Mutating a nanobody against an enoyl-CoA hydratase/carnithine racemase

The target is an enoyl-CoA hydratase/carnithine racemase from Mycobacteriales, possibly one domain of it: MSSTPRPPEGDWLGTPFLTLERRGPFAVVTVDRPDARNALSPAMYFGLRYAIAHCEADPDIHGLILTGTGDVFIPGGDLGRTGVDDWMDIGHLGMDATPFDTLRVTSLPVVAAVNGICQGGGFMITLCSDLSVVSERATFRVPELFRGISDTYYAQILARTIGPVRTRDLMLTGRVLTAAEALDWGLVNRVVPHDQLMERATEMLTGICRTAPVA

The starting nanobody, numbered sequentially along its chain: QVQLQESGGGLVQAGGSLRLSCAASGRTSSLLIMGWFRQAPGKEREFVTAIDLKLGGANYADSVKGRFTISRDNAKNTAYLQMNSLKPEDTAVYYCAGSDLLFSRSRSSYKYWGQGTQVTVSS

In silico complex, binder last:
């Protein structure tokens, strides 16, 4: 019954590579780790949960946007530093290390603003958000390495969304979907010009908040 | 805009205690964190501590852990810094800082600053 994820003492988000910024009635979480092309460390997964908890605790924050920087949203886990063992390290950090279930159950409206490369855990974050707006430049993939750590969870979410045949295509082949294909497959809600992404995500979130909070 | 005003500085003997206050006014609902930096003569302004105004978690520089405690009173829009076991090297101008970003260690992440209050610790 742990209700609030907590990064290691001394770091609210557990990492300098996440920020949470208040923007009027909304907040924005930005992933910015250029040296690793926004790949998520275990601490960054904890930080995403903390950011959601922070926003839930503030009644003046009515919604949340999640986004990356440059041409990369979130390409999944950090493969360059820990390789295959990266997902075993997340397991040692605890069962609630990832934001997936938190995103699915939060009463806070969440829009994923997918600015670019979206893979693995980033793809799951997008699917677990209430809605998504994606750049026309965005691409989507479920890489083999990430699949080995989260395979059952991914398969359940994807199969409920696009059926088992398309799910097997994505997970077994590791093929890249374009933004247009992801929209056609029902994986994302809107495709927009790259330079309009944040404006359109803000508009979508404003529309949700006019109709009342979802539970 | 948010305005920050510090109080509570002064002269104290080594081993003594002081309590600093920082009152926030203006559009305080935009604040996510409040904290303290300090600047000793001839040195750069350095992070001391900050508190998440919504969840209450605190972050401390290693040099002050166990001696300094940050707290808040959201009804008064005020953060407090209790400084115990003060040392001469704690002598500095202490600046209250606030931000609408949740990232507490870099001074460039803080948008709002007080004017500073002098703390002098004599041996």
């Amino acid at each position: 019954m742990s209700s609030t994820p907590r990064p290691p003492e001394g770091d609210w988000l557990g990492t300098p590579f996440l920020t949470l910024e208040r923007r009027g009635p909304f907040a924005v979480v930005t992933v910015d780790r250029p040296d690793a092309r926004n790949a998520l460390s275990p601490a960054m997964y904890f930080g995403l949960r903390y950011a959601i908890a922070h926003c839930e605790a503030d009644p003046d924050i009515h919604g949340l946007i999640l986004t990356g920087t440059g041409d990369v949203f979130i390409p999944g886990g950090d493969l360059g530093r820990t390789g295959v063992d990266d997902w075993m390290d997340i397991g040692h950090l605890g069962m609630d290390a990832t934001p997936f279930d938190t995103l699915r159950v939060t009463s806070l409206p969440v829009v994923a603003a997918v600015n670019g490369i979206c893979q693995g855990g980033g793809f799951m974050i997008t699917l677990c958000s209430d809605l998504s707006v994606v750049s026309e430049r965005a691409t989507f993939r479920v890489p083999e390495l990430f699949r080995g750590i989260s395979d059952t969870y991914y398969a359940q979410i994807l199969a409920r969304t696009i059926g088992p045949v398309r799910t097997r295509d994505l997970m077994l082949t590791g093929r890249v979907l374009t933004a247009a294909e992801a929209l056609d497959w029902g994986l994302v809600n809107r495709v927009v010009p790259h330079d309009q992404l944040m404006e359109r995500a803000t508009e979508m979130l404003t529309g949700i908040c006019r109709t009342a909070p979802v539970a | 805009q948010v305005q920050l005003q510090e109080s509570g500085g002064g002269l104290v003997q080594a081993g003594g205690s002081l309590r600093l206050s920082c009152a926030a006014s203006g559009r305080t609902s935009s604040l996510l964190i409040m904290g303290w930096f300090r600047q000793a003569p001839g040195k750069e302004r350095e992070f001391v501590t900050a508190i998440d105004l919504k969840l209450g978690g605190a972050n401390y520089a290693d040099s002050v852990k166990g001696r300094f405690t940050i707290s808040r009173d959201n009804a008064k829009n005020t953060a407090y810094l209790q400084m115990n076991s003060l040392k001469p090297e704690d002598t500095a101008v202490y600046y209250c800082a606030g931000s609408d970003l949740l990232f507490s260690r870099s001074r460039s992440s803080y948008k709002y600053w007080g004017q500073g209050t002098q703390v002098t610790v004599s041996s």

All structures and binding effects here are computed estimates that only experiments could confirm.

1. Problem: The binder's Leu32, in CDR1, rests against the target's Arg22 and His54. What does Leu32→Ile do? Solution: The mutation is predicted to be harmful, and the starting design remains the parent sequence. No reliable binding pose emerges. Isoleucine is as hydrophobic as leucine but branches nearer the backbone, so shape probably matters here.

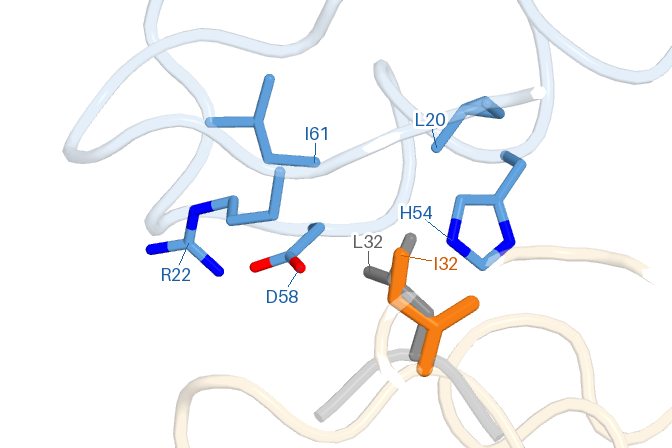
Leu32→Ile near the target's Arg22 and His54, with the old side chain gray, the new one orange and target residues blue. Only one of the repeated predictions is pictured each time, with dashes for its possible hydrogen bonds; the text counts only contacts that most of the models share.

2. Problem: In CDR2, Asp52 lies against the target's Trp12 and hydrogen-bonds to Tyr50 and His54 on a target helix. Can Asp52→Asn do the same job? Solution: The candidate underperforms in silico and is dropped. Its placement is uncertain. Asparagine keeps the size but loses the charge and swaps an acceptor oxygen for a donor group, which may spoil those hydrogen bonds.

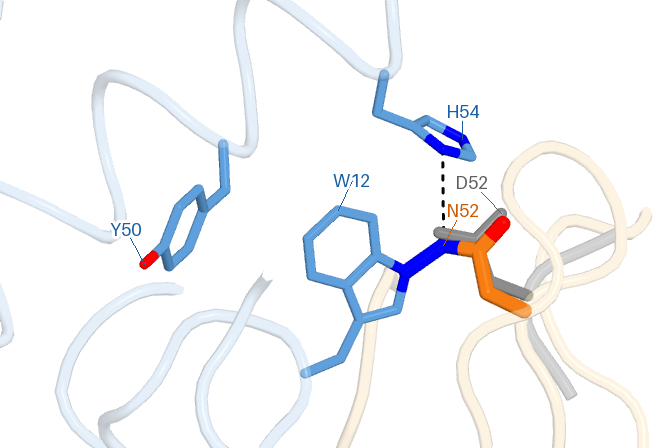
Asp52→Asn with the target's Trp12, Tyr50 and His54.

3. Problem: Gly57 in CDR2 only grazes the target's Trp12. How does Gly57→Arg fare? Solution: The predicted effect is negative, so glycine stays. There is no dependable pose to explain why, though a long, positively charged side chain may be poorly suited to this spot.

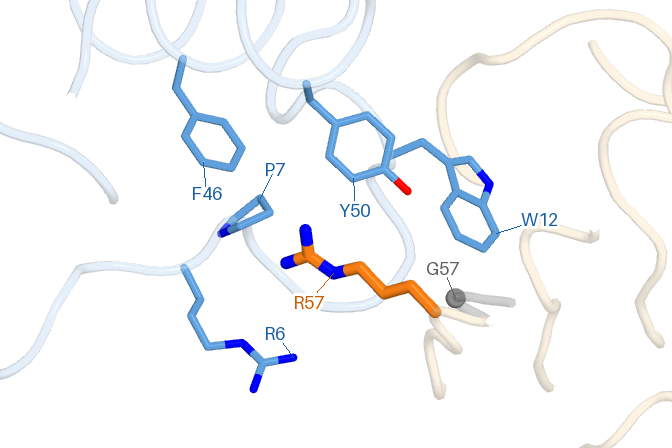
Gly57→Arg with the target's Arg6, Trp12 and Tyr50.

4. Problem: Leu102 in CDR3 nestles among the target's Trp12, Leu20, Tyr50 and His54, and its backbone hydrogen-bonds to that of Leu20. What follows from Leu102→Arg? Solution: It is predicted to be harmful, and the parent sequence stands. The candidate finds no convincing pose, plausibly because burying a charge among these largely hydrophobic side chains is costly.

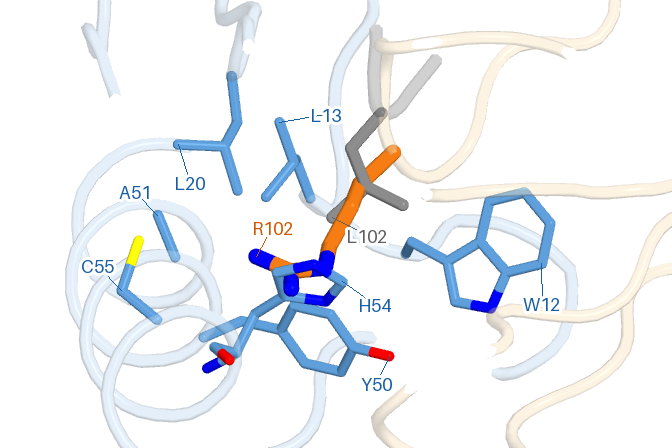
Leu102→Arg laid onto the parent's pose, among the target's Trp12, Leu20, Tyr50 and His54.

5. Problem: Leu32 contacts the target's Arg22 and His54, while Leu102 occupies the pocket beside the target's Trp12 and Leu20. What if Leu32→Ala is combined with Leu102→Tyr? Solution: The pair underperforms in silico and is set aside. No pose can be trusted. Alanine may leave a gap and tyrosine may crowd the pocket, but their effects cannot be separated.

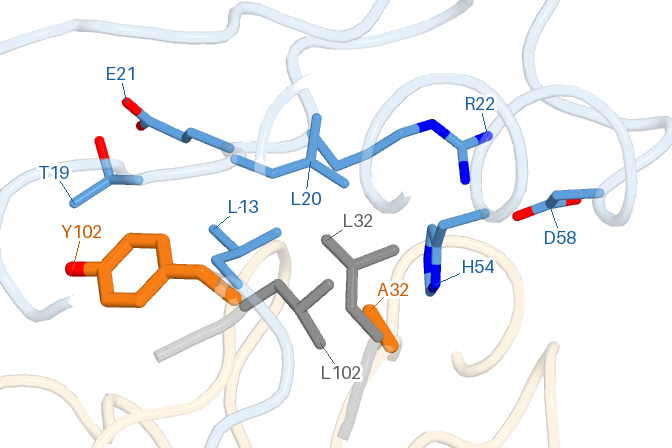
Leu32→Ala and Leu102→Tyr laid onto the parent's pose, near the target's Leu20, Arg22 and His54.

6. Problem: Leu55 in CDR2 lies along the target helix, touching Tyr50, Ala53, His54 and Ala57. How does Leu55→Ile compare? Solution: The predicted effect is negative, and leucine is retained. The complex cannot be modelled with confidence. As at binder position 32, an isomer is a poor substitute, perhaps because its earlier branch fits the surface less well.

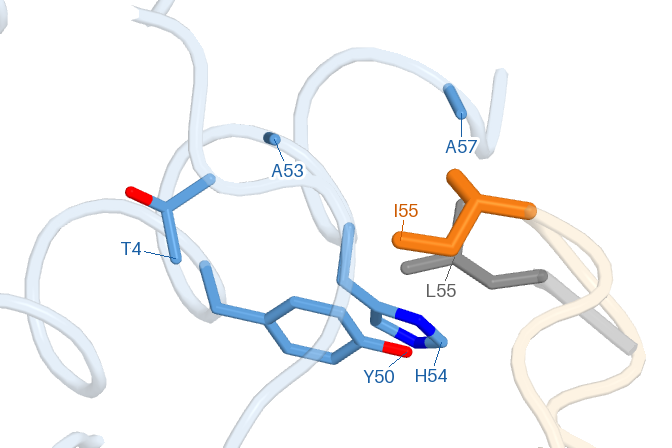
Leu55→Ile beside the target's Tyr50, Ala53, His54 and Ala57.

7. Problem: Lys54 in CDR2 touches the target's His54 and Asp58, forming a salt bridge with the latter, and Leu101 in CDR3 leans on the target's Glu21. What do Lys54→Ser and Leu101→Arg do together? Solution: The candidate outperforms in silico by a wide margin and becomes the parent sequence. Ser54 gives up the salt bridge but hydrogen-bonds to the backbone of the target's His54 and Asp58, while Arg101 still lies against Glu21. The binder's Ser29 also reaches the target's Asp60, and the backbone of the binder's Tyr60 bonds to the target's Glu9. Serine may let CDR2 sit closer to the helix's end, and arginine may suit its acidic neighbor, but neither can be credited alone.

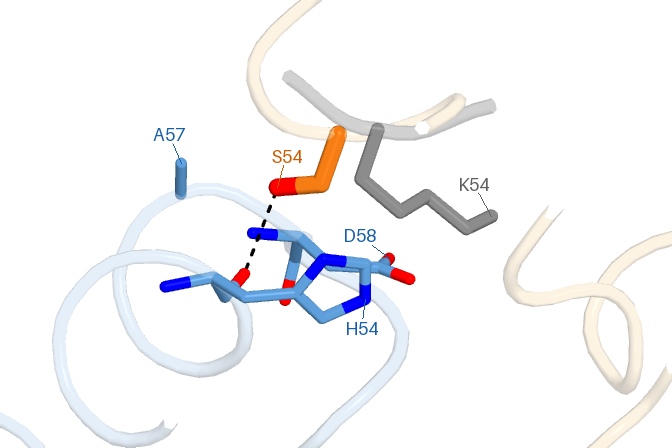
Lys54→Ser with the target's His54, Ala57 and Asp58.

8. Problem: Ser54 now bonds to the target backbone at His54 and Asp58, and Arg101 contacts the target's Glu21. What is the effect of Ser54→Thr with Arg101→Gly? Solution: The combination is predicted to be very harmful, and neither mutation is kept. It yields no credible pose. Threonine's extra methyl could crowd the helix, while glycine removes a side chain and could loosen CDR3. Either or both may be responsible.

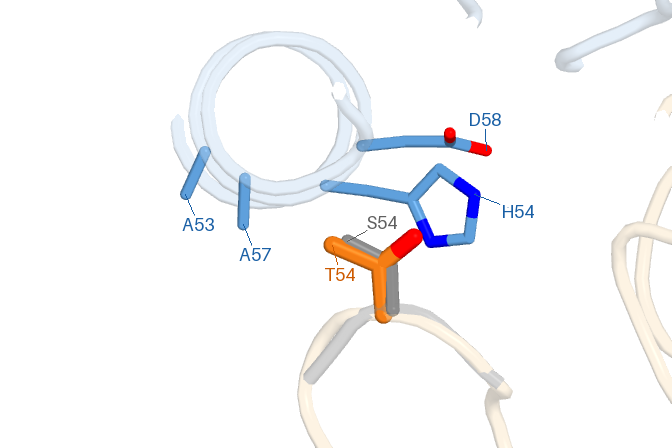
Ser54→Thr laid onto the parent's pose, near the target's His54, Ala57 and Asp58.

9. Problem: The side chain of Leu102 sits among the target's Trp12, Leu20, Tyr50 and His54. How does Leu102→Gly fare? Solution: The predicted effect is strongly negative, leaving the parent sequence unchanged. No reliable pose remains. Glycine could in principle keep the backbone bond to Leu20 but would empty the pocket. Together with the arginine result, this suggests a need for hydrophobic filling.

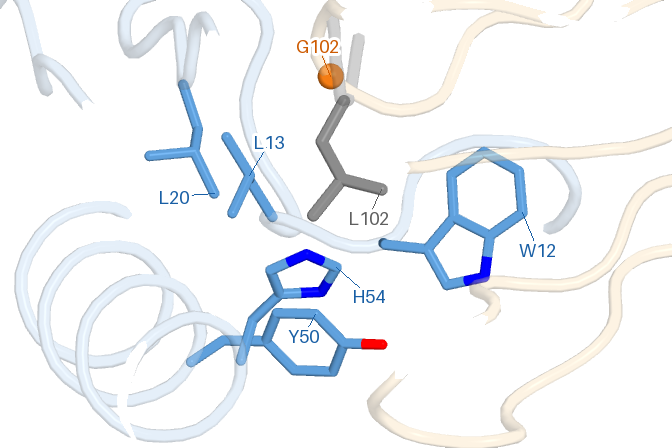
Leu102→Gly laid onto the parent's pose, among the target's Trp12, Leu13, Leu20 and Tyr50.

10. Problem: Asp100 in CDR3 makes a backbone-to-backbone hydrogen bond with Arg22 on the target's strand. What does Asp100→Glu change? Solution: The mutation is predicted to be helpful and enters the parent sequence. Glu100 keeps the bond and also packs against Arg22, probably thanks to its longer reach. Leu102 gains contact with the target's Leu13, although the binder's Tyr60 and Phe103 lose their contacts with the target's Glu9 and Thr19, respectively.

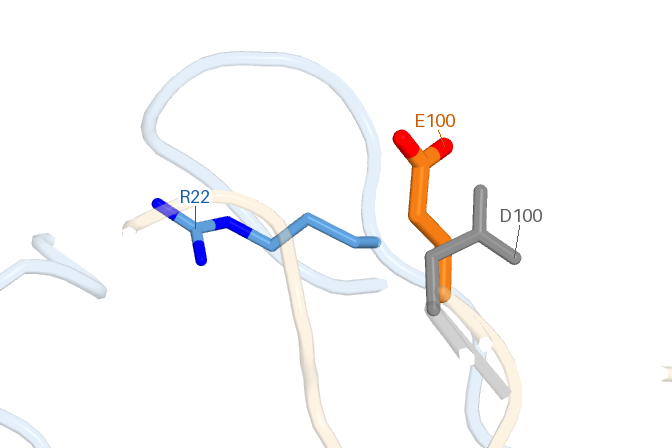
Asp100→Glu beside the target's Arg22.

11. Problem: In the current parent sequence, the backbone of Gly57 hydrogen-bonds to the target's Trp12. What happens with Gly57→Phe? Solution: The mutation is predicted to be harmless but offers no clear gain, so glycine stays. Phe57 preserves the bond and meets the target's Tyr50, while the binder's Arg105 picks up the target's Gly10. There seems to be room here, so the earlier arginine result may reflect charge or a different parent more than bulk.

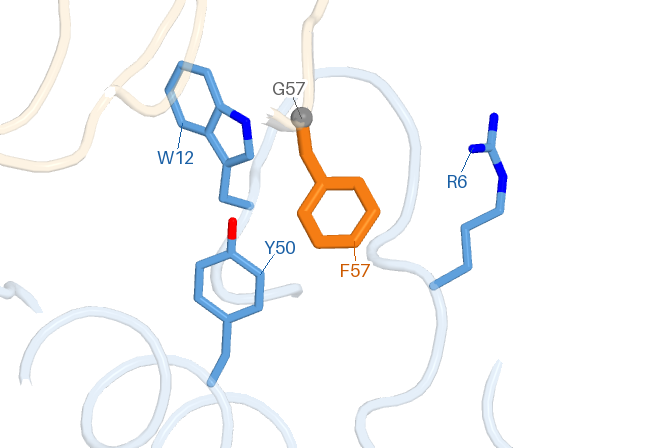
Gly57→Phe with the target's Arg6, Trp12 and Tyr50.

12. Problem: Ser54 touches the target's His54 and hydrogen-bonds to the backbone there and at Asp58. What does Ser54→Val do? Solution: The candidate underperforms badly in silico and is discarded. Its pose is uncertain. Valine has no hydroxyl for those bonds and, like threonine, branches close to the backbone, so a small, unbranched polar residue probably fits best.

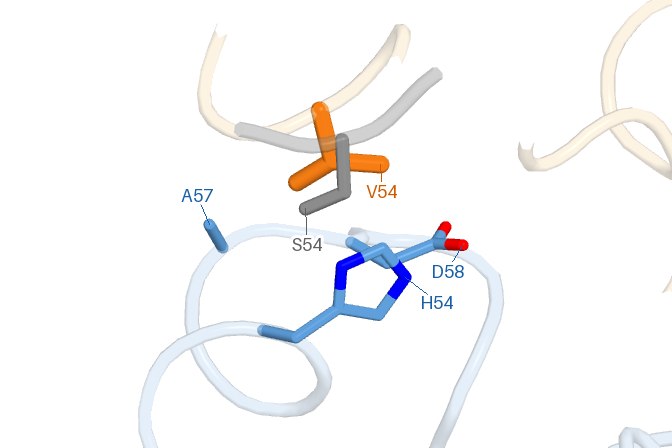
Ser54→Val near the target's His54, Ala57 and Asp58.

13. Problem: In CDR3, Arg101 rests on the target's Glu21, and Arg105 just brushes the target's Gly10. How do Arg101→Ser and Arg105→Trp fare together? Solution: Their predicted effect is negative, and both arginines remain. Ser101 still touches Glu21, while Trp105 only skims the target's Gly10 and Asp11. The contacts explain little, though removing positive charge near an acidic surface may be the cost. Neither mutation can be singled out.

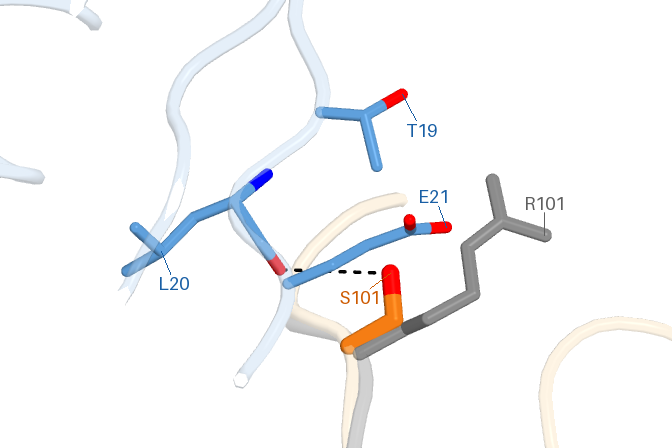
Arg101→Ser beside the target's Thr19, Leu20 and Glu21.

14. Problem: Phe103 in CDR3 makes only glancing contact with the target's Trp12. What comes of Phe103→Asn? Solution: The candidate outperforms in silico and is the new parent sequence. Asn103 itself hardly touches the target's Asp11 and Trp12. However, the binder's Asn59 leaves the target's Gly10 and hydrogen-bonds to Asp11, as does the binder's Ser104 through both backbone and side chain. The benefit is probably indirect, with a smaller polar residue letting its neighbors settle against the target loop.

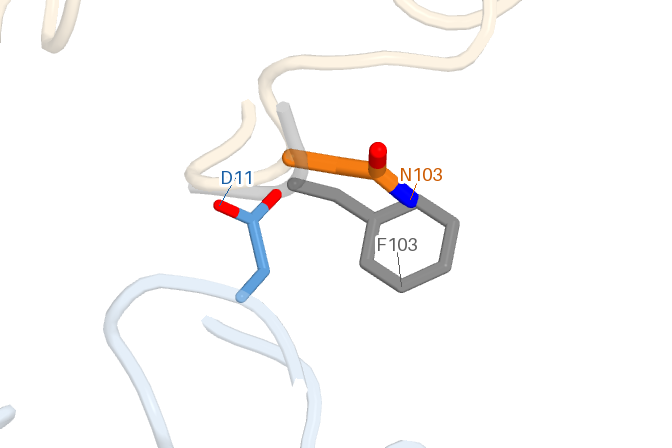
Phe103→Asn near the target's Asp11.

15. Problem: Asn59 in CDR2 hydrogen-bonds to the target's Asp11 and lies against Trp12. What does Asn59→Ala do? Solution: It is predicted to be harmful, so asparagine is kept. Ala59 touches the target's Glu9 and Trp12 but cannot bond to Asp11, and Ser104 loses its hold on Asp11 and Trp12. Glu9 gains a salt bridge with the binder's Lys65 and a backbone hydrogen bond with Arg105, but these apparently do not make up for the lost Asp11 network.

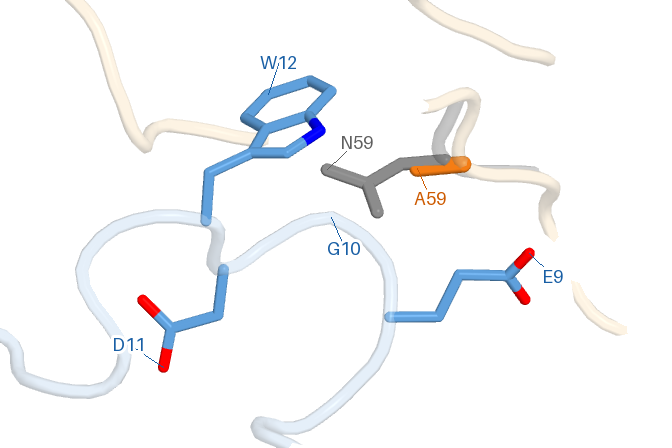
Asn59→Ala along the target loop from Glu9 to Trp12.

16. Problem: Asp52 sits against the target's Trp12 and hydrogen-bonds to Tyr50 and His54. What is the effect of Asp52→Arg? Solution: The predicted effect is strongly negative, and the parent sequence is unchanged. Arg52 touches Trp12 and His54 but makes neither hydrogen bond. The binder's Ala50 loses Trp12 and Ser54 loses His54, despite new packing elsewhere along the helix. Taken with the asparagine result, this suggests the site needs a short, negatively charged acceptor.

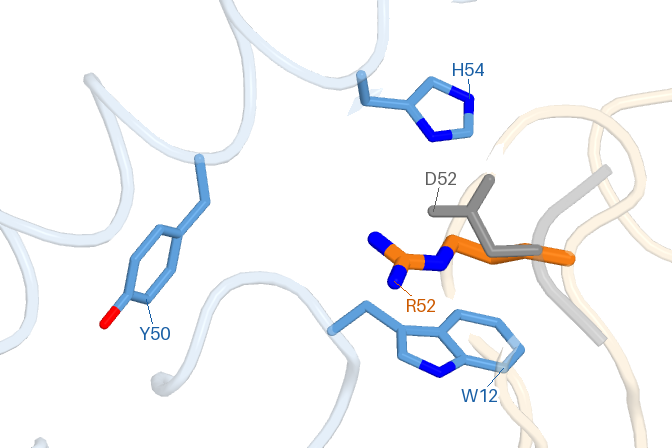
Asp52→Arg with the target's Trp12, Tyr50 and His54.

17. Problem: The binder's Ala50, in CDR2, packs against the target's Trp12. How does Ala50→Met fare? Solution: The mutation is predicted to be very harmful and is not carried forward. Met50 still touches Trp12, and the binder's Lys65 gains a salt bridge with the target's Glu9. Yet Gly57 loses its backbone bond to Trp12, Asn59 its bond to Asp11, and Ser104 its backbone bond to Asp11. The larger side chain probably displaces the target loop.

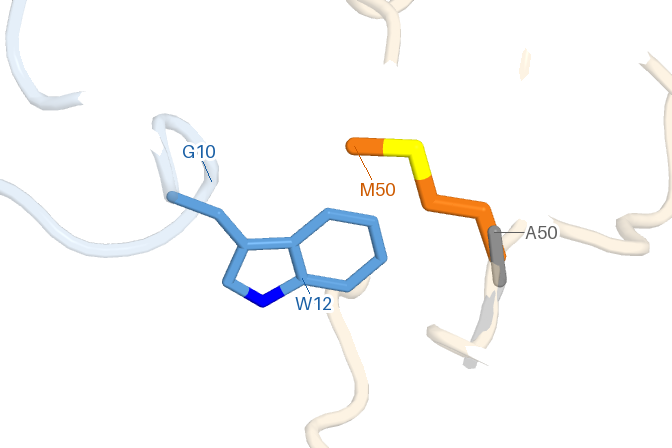
Ala50→Met beside the target's Gly10 and Trp12.

The best design carries Lys54→Ser, Asp100→Glu, Leu101→Arg and Phe103→Asn. It far outperforms the starting nanobody in silico, and its interface is modelled with confidence.

Its sequence is: QVQLQESGGGLVQAGGSLRLSCAASGRTSSLLIMGWFRQAPGKEREFVTAIDLSLGGANYADSVKGRFTISRDNAKNTAYLQMNSLKPEDTAVYYCAGSERLNSRSRSSYKYWGQGTQVTVSS

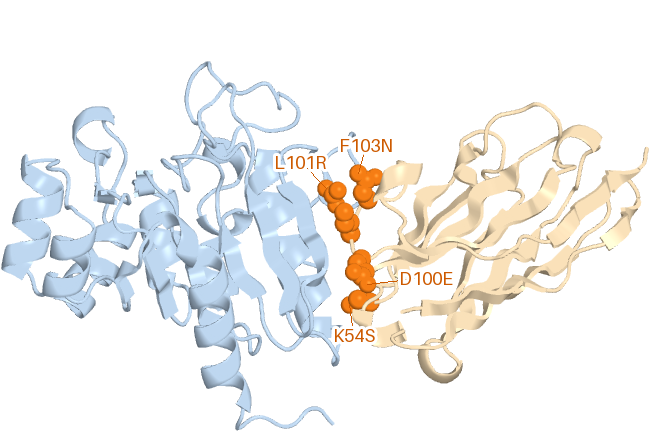
The whole final complex, with the target pale blue, the binder pale orange and the side chains that differ from the start as orange spheres.

The predictions favor a binder that closely surrounds the target's Trp12 while gripping the neighboring helix and strand. On the binder, Ile33, a small Ala50, Asp52, Asn59 and Ser104 enclose the tryptophan, and Leu102 fills the hydrophobic pocket it forms with Leu13, Leu20 and Tyr50. Leucine is also preferred at binder positions 32 and 55, where even isoleucine underperforms.

The favored polar contacts are specific. Against the target helix, binder position 52 calls for aspartate to bond with Tyr50 and His54, and position 54 for a small serine to reach the backbone. Along the target strand, Glu100 and Leu102 pair backbone to backbone with Arg22 and Leu20, and Arg101 lies beside Glu21, though its separate contribution is untested. At the target's Asp11, the predictions favor hydrogen bonds from Asn59 and Ser104, with asparagine preferred to phenylalanine at binder position 103.

In the binder, the predictions argue against bulk at position 50, loss of the acid at 52, side chains that branch near the backbone at 32, 54 and 55, loss of the hydrogen bond at 59, and a charge or a cavity at 102. Position 57 appears to accept an aromatic ring, but with no clear predicted gain.